# Designing a minibinder against an Lrp/AsnC family regulator

The target, an Lrp/AsnC family transcriptional regulator from Eubacteriales: MEELLRLLEKNARMPIEDIAAMLDKTPQEVAAMMDEAAAKGYIRGYEALVDWERAGVNVVEAVIELRVTPHKSCGFDDIGATIAAFDEVDTVLLMSGGYDLQVIIKGRSFQEIALFVAKRLSPLDDVISTATSFVLRAYKRSGRLYEAEETDEREWTML

The starting binder: GSERERILPVLIREYEIARSQVEDFNREHGFTERELRRLQALLREFAAFIERYEARVRRERAAQ

The binder is two helices joined by a loop. They cover a target helix running from Phe110 past Lys119, a strand from Thr130 to Phe134, and the loop bearing Leu136 and Arg137. The target's Glu53, Asn58, Val59 and Val60 lie alongside. Positions above 64 always belong to the target, and mutations are always in the binder.

All structures and effects here come from computer predictions, with nothing measured. Each design is compared with the parent sequence, the best one up to that point.

## The target helix and the binder's loop

With alanine in place of Leu11 and Glu45, leucine in place of Phe31 and methionine in place of Phe49, the binder is predicted to bind far less avidly than the parent sequence. Leu11 rests against Ala114 and Leu115, whereas alanine only grazes Ala114. Met49 keeps its neighbors, but Leu31 has little hold on Leu136. Lost hydrophobic contact is a plausible cause.

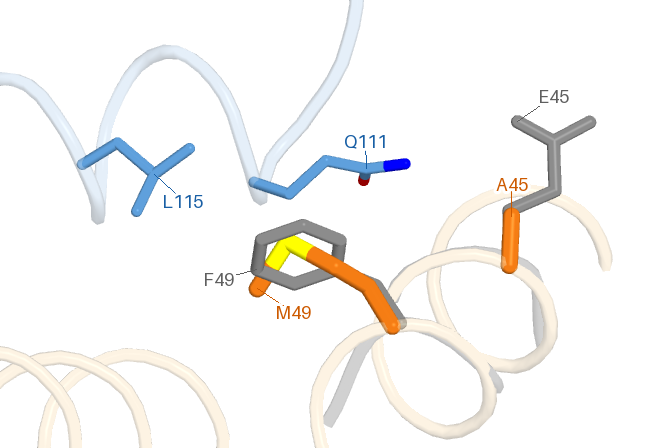
Met49 and Ala45 near Gln111 and Leu115, with old side chains gray, new ones orange and target residues blue. Here and below, any dashes link polar atoms that lie close in one sampled model; only those that persist from model to model count as bonds in the text.

Next come isoleucine in place of Glu3, arginine in place of Phe25, glycine in place of Arg38 and methionine in place of Phe46. This is a much weaker predicted hit, with no reliable binding arrangement. The mutations remove rings that cover Leu136 and Phe110, plus Arg38's hydrogen bonds to the target's Asn58 and Val59. Any of these could matter.

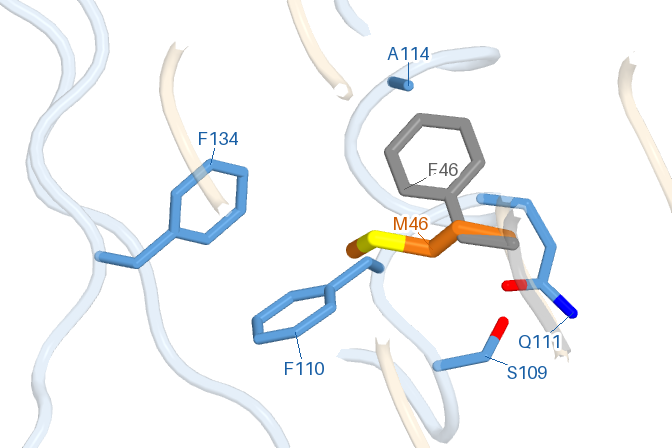
Met46 near Phe110, Gln111 and Ala114, overlaid on the parent's pose.

Putting aspartate in place of Glu3, asparagine in place of Phe31, isoleucine in place of Glu35 and glutamate in place of Leu43 is a large step backward in predicted binding. Again the binder cannot be placed with confidence. Glu35's salt bridge to Arg137 is no longer possible, and polar groups replace hydrophobic partners of Leu136 and Phe110, probably a poor exchange.

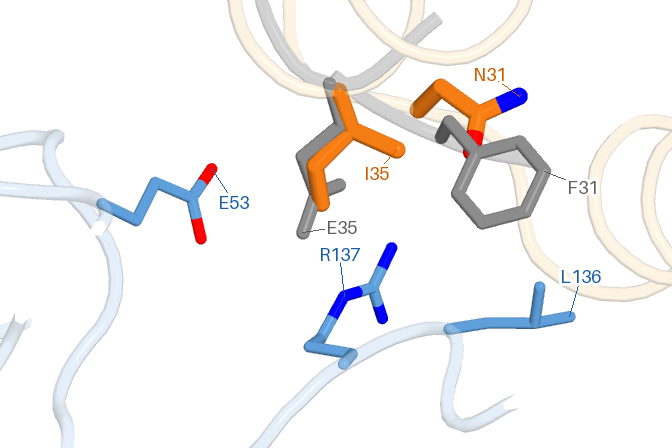
Ile35 and Asn31 near the target's Glu53, Leu136 and Arg137, overlaid on the parent's pose.

## Around Phe110 and Leu136

Computationally, the design with valine in place of Phe25, leucine in place of Phe31, and arginine in place of Leu42 and Ala47 compares favorably with the parent sequence. Arg42 keeps leucine's contacts with the target's Val60 and Phe110 while hydrogen bonding to its Asn58. Arginine suits such a spot, having a greasy stem and a polar tip.

The binder's Arg38 trades its hydrogen bonds for a salt bridge with the target's Glu53. Val25 still meets Leu136, now joined by Leu39, while Arg47 makes no lasting contact. The credit cannot be divided, and all four mutations are carried forward.

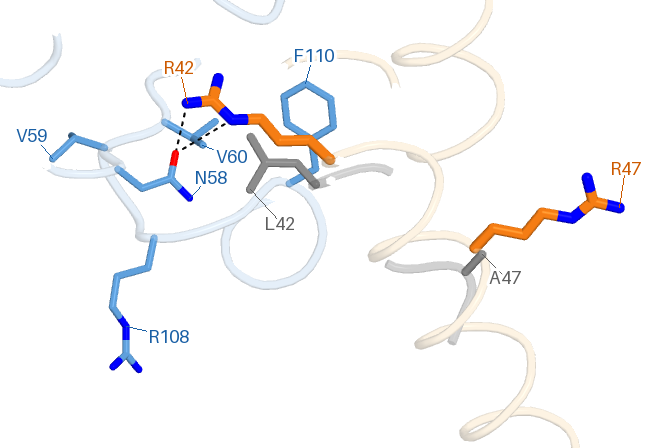
Arg42 and Arg47, with the target's Asn58, Val60 and Phe110.

A binder with valine in place of Leu11 and Leu43, lysine in place of Ala18 and methionine in place of Gln21 is expected to bind far less avidly than the new parent. Val11 hardly reaches the target helix. Methionine cannot reproduce Gln21's hydrogen bonds to the backbone of Thr132 and Phe134, although Lys18 picks up the first. Gly30 also loses its bond to Arg137.

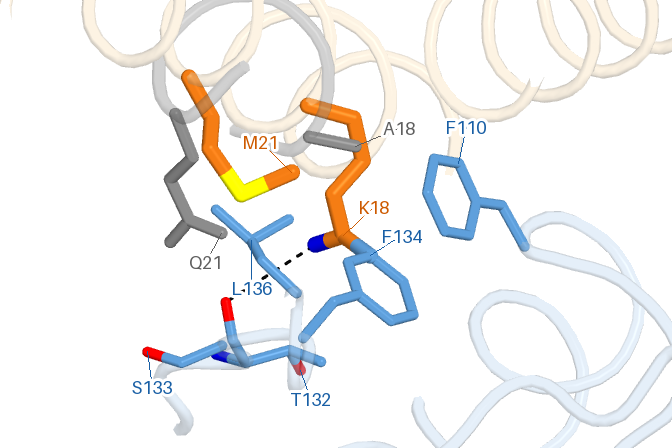
Lys18 and Met21 beside Phe110, Thr132 and Phe134.

Proline in place of Glu33, with asparagine in place of Leu39, gives a stronger predicted hit than the parent sequence. Position 33 has no stable contact either way. Asn39 only brushes Leu136, which Leu31 now lies against more fully. The contacts do not clearly explain the gain. Both mutations join the parent sequence.

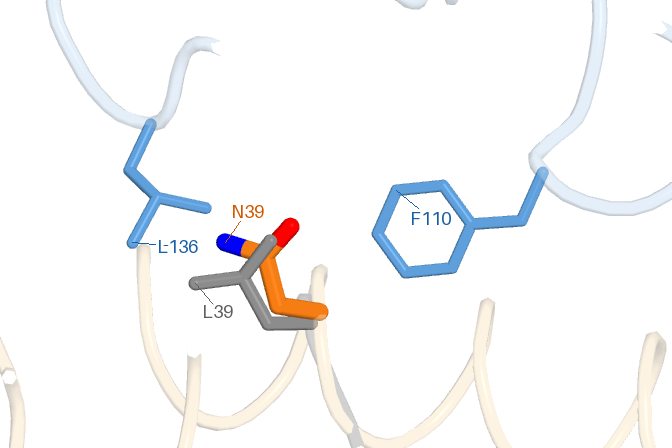
Asn39 near Phe110 and Leu136.

## The strand edge and its neighbors

Asparagine in place of Gln21, with alanine in place of Thr32, is a step backward in predicted binding. Asparagine is one carbon shorter than glutamine and bonds to the backbone of Phe134 but not Thr132, suggesting that reach matters. Gly30's bond to Arg137 also disappears, and a new one from Arg38 to the Leu136 backbone apparently cannot compensate.

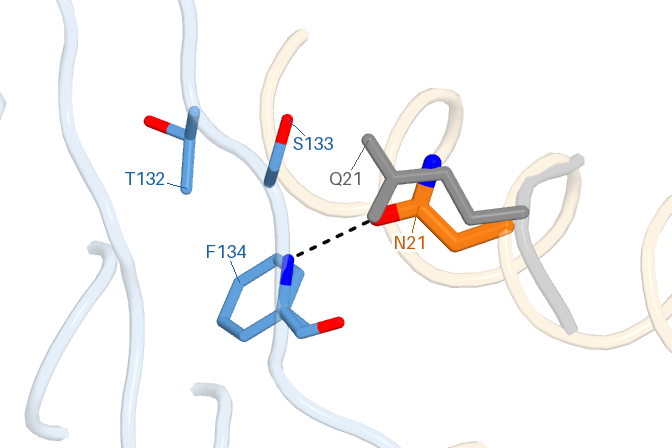
Asn21 beside Thr132, Ser133 and Phe134.

The design with valine in place of Ile7 and Glu45, and isoleucine in place of Ala18 and Pro33, compares very unfavorably with its parent in the modelling. Val7 keeps Lys119 but loses Ala118. Ile18 retains alanine's partners, Phe110 and Phe134, yet Gln21 loses its bond to Phe134, perhaps because of the added bulk nearby. Ile33's new contact with Glu155 does not rescue the design.

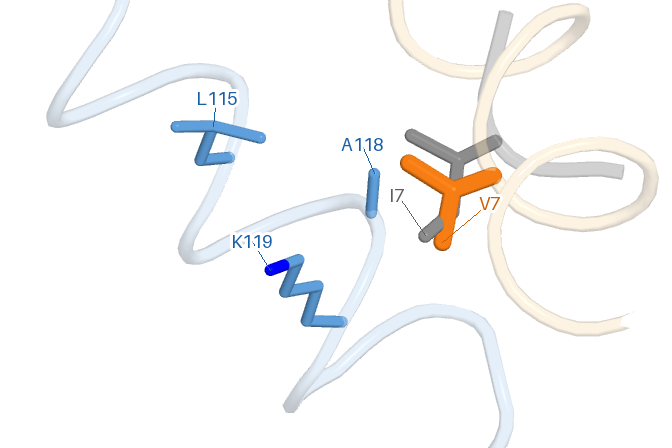
Val7 facing Leu115, Ala118 and Lys119.

With leucine in place of Ile7, alanine in place of Gln21, lysine in place of Glu35 and phenylalanine in place of Leu43, predicted binding is far less avid than the parent's. The charge reversal at 35 exchanges a salt bridge to Arg137 for bridges to the target's Glu53 and Glu147. Leu7 keeps isoleucine's contacts, but Ala21 cannot bond to the strand and Phe43 scarcely meets Phe110. Those losses may outweigh the new charge pairs.

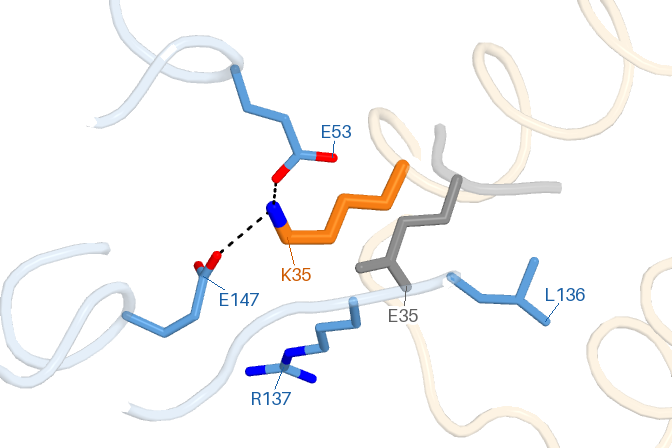
Lys35 among the target's Glu53, Arg137 and Glu147.

Tyrosine in place of Gln21 and tryptophan in place of Leu43 make a much weaker predicted hit. Tyr21 bonds to Ser133 instead of the backbone on either side of it. Trp43, despite its size, makes little contact with Phe110. The binder's Ile7, Ala18 and Leu31 each lose a contact too, as though the large rings unseat the helices.

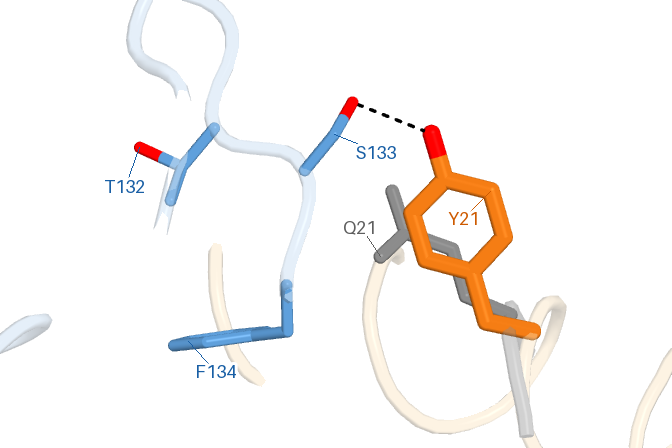
Tyr21 with Thr132, Ser133 and Phe134.

## The turn near Arg137

Serine in place of Thr32, with glutamate in place of Pro33, is neither a gain nor a loss in predicted binding, so the parent stays. Position 32 still skims Arg137, and 33 remains unengaged. Since restoring glutamate seems to cost nothing, the earlier gain may owe more to Asn39 than to proline, though the accompanying serine clouds that inference.

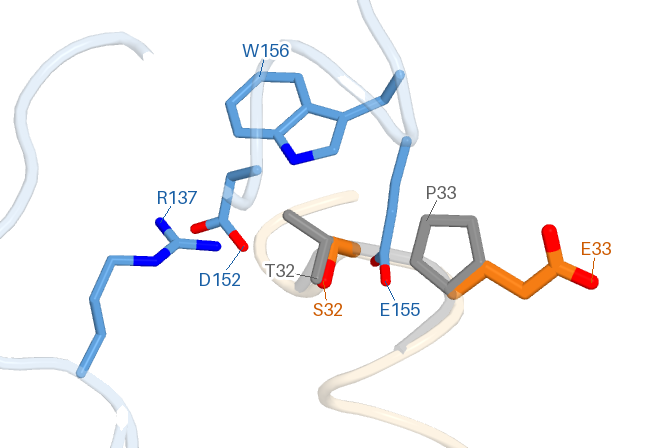
Ser32 and Glu33, with Arg137, Glu155 and Trp156.

Computationally, the design with leucine in place of Ile17, tyrosine in place of Gly30, glycine in place of Leu31 and methionine in place of Arg38 compares unfavorably with the parent. Leu17 gains contact with Thr132, but the loop gives up its backbone bond to Arg137 and its hold on Leu136. Met38 still touches the target's Glu53 but has no charge to pair with it.

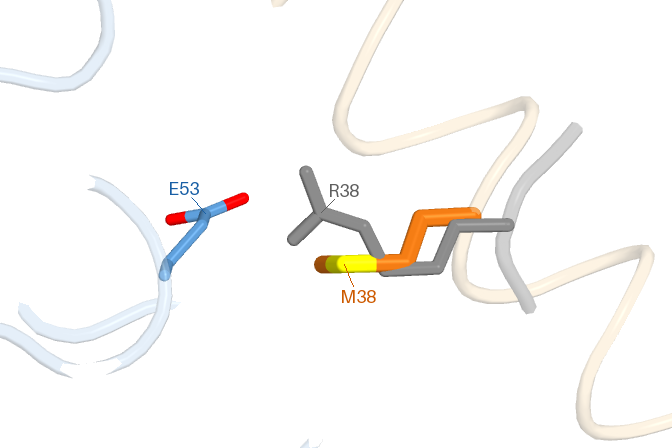
Met38 beside the target's Glu53.

## The Phe110 patch and the target helix

A binder with arginine in place of Ile7, histidine in place of Gln21, threonine in place of Asn39 and glutamine in place of Arg42 is expected to bind less avidly than the parent. Arg7 brings a positive charge close to Lys119, and His21 finds no stable partner. Gln42 bonds to the Phe110 backbone but lets go of the target's Asn58 and Val60.

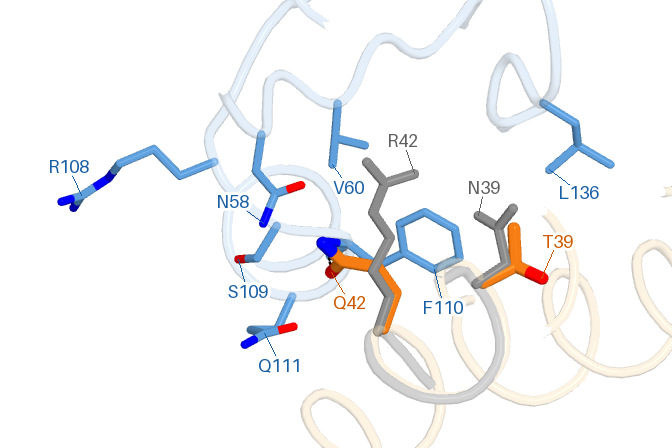
Gln42 and Thr39, with the target's Asn58, Val60, Phe110 and Leu136.

Aspartate in place of Glu3, asparagine in place of Glu28, lysine in place of Glu45 and valine in place of Phe46 yield a far weaker predicted hit. The first three positions have little or no target contact, making 46 the main suspect. Phenylalanine spans Phe110, Gln111 and Ala114, whereas valine falls short of Ala114 and is less suited to a helix.

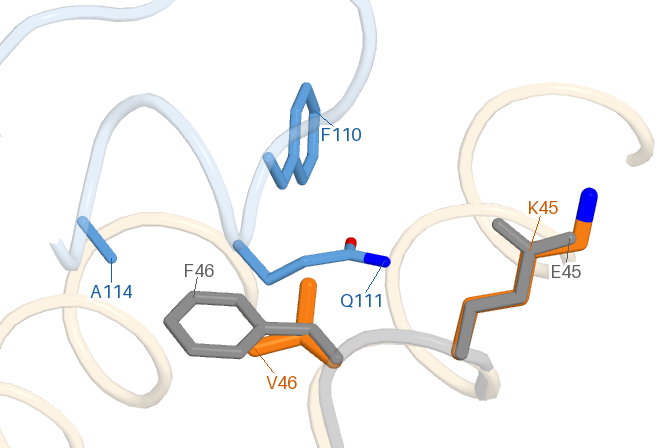
Val46 and Lys45 near Phe110, Gln111 and Ala114.

Tyrosine in place of Val10, valine in place of Ala18, proline in place of Phe46 and arginine in place of the binder's Tyr53 amount to a large step backward in predicted binding. No dependable complex emerges. Proline removes the ring and probably disrupts the second helix, while the larger residues at 10 and 18 may crowd the target.

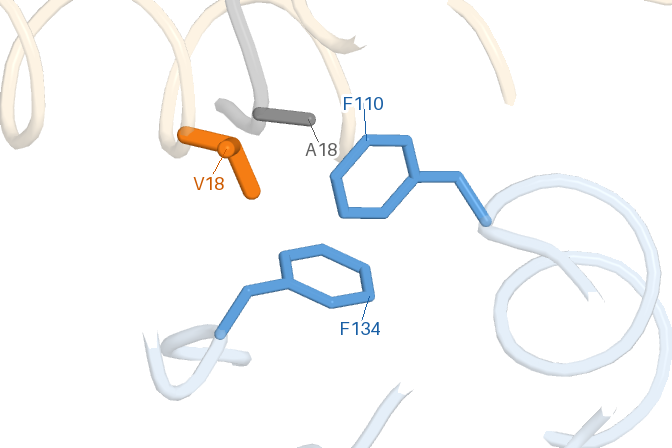
Val18 beside Phe110 and Phe134.

The design with arginine in place of Gln21 and glutamine in place of Arg42 also compares unfavorably with the parent in the modelling. Arg21 fails to engage the strand, and Gln42 again gives up the target's Asn58 and Val60. Both designs containing Gln42 also lack Gln21, so the two effects cannot be separated.

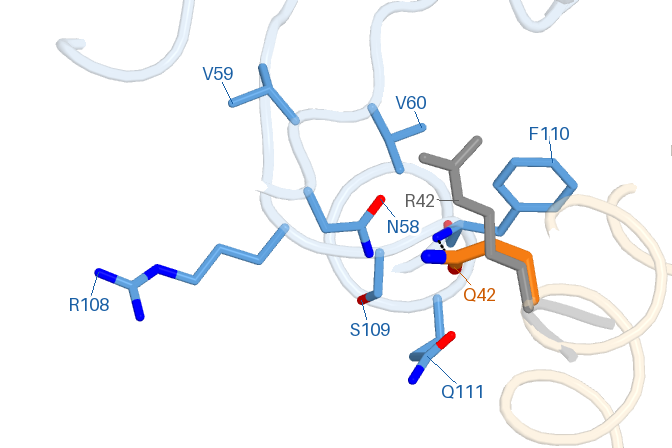
Gln42 near the target's Asn58, Val60 and Phe110.

With tryptophan in place of Ile7, leucine in place of Val10 and Arg13, and aspartate in place of Glu28, the binder is predicted to bind less avidly than the parent. The larger residues at 7 and 10 find no new partners. Leu13 cannot make arginine's hydrogen bond to Thr130, and the binder's Glu14 slips away from Val117.

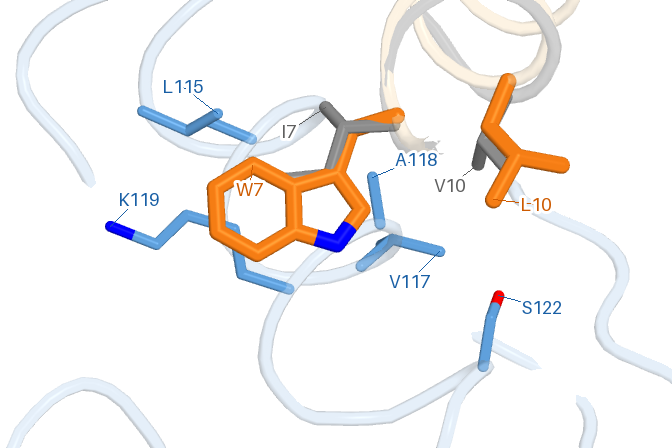
Trp7 and Leu10 facing Val117, Ala118 and Lys119.

## What the site asks of a binder

The best design has Val25, Leu31, Pro33, Asn39, Arg42 and Arg47. It is predicted to bind better than the start, with a confidently modelled interface.

Its sequence: GSERERILPVLIREYEIARSQVEDVNREHGLTPRELRRNQARLREFRAFIERYEARVRRERAAQ

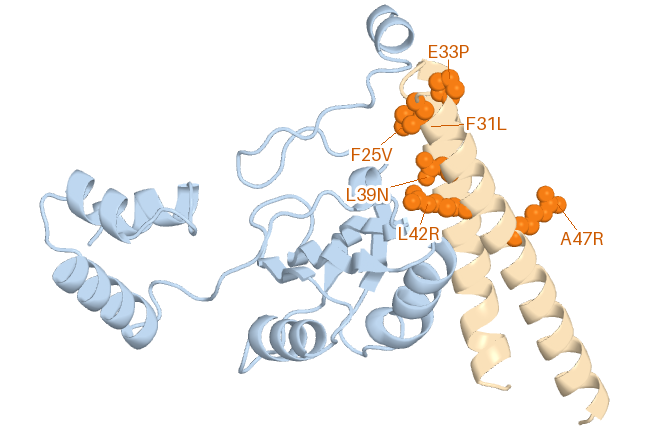
The whole final complex, with the target pale blue, the binder pale orange and side chains that differ from the start as orange spheres.

Because mutations come in groups, single-position preferences remain inferences. The predictions favor aliphatic binder residues at 7, 10 and 11 along the target helix, and phenylalanines at 46 and 49 near Gln111. Around Phe110, they favor a small Ala18 and a medium-sized Leu43. Val25 and Leu31 suffice to cover Leu136, with polar Asn39 alongside.

Among polar contacts, they favor Gln21 bonding to the strand backbone; every design replacing it fares worse. Arg13 and Glu14 reach Thr130 and Thr132, while Gly30 and Glu35 hold Arg137. Arg38 pairs with the target's Glu53, and Arg42 reaches its Asn58.

The predictions argue against shrinking Leu11 or Phe46, enlarging Ala18, putting aromatic rings at 43, or placing positive charge beside Lys119. The binder's positions 32 and 33 appear to tolerate at least some variation.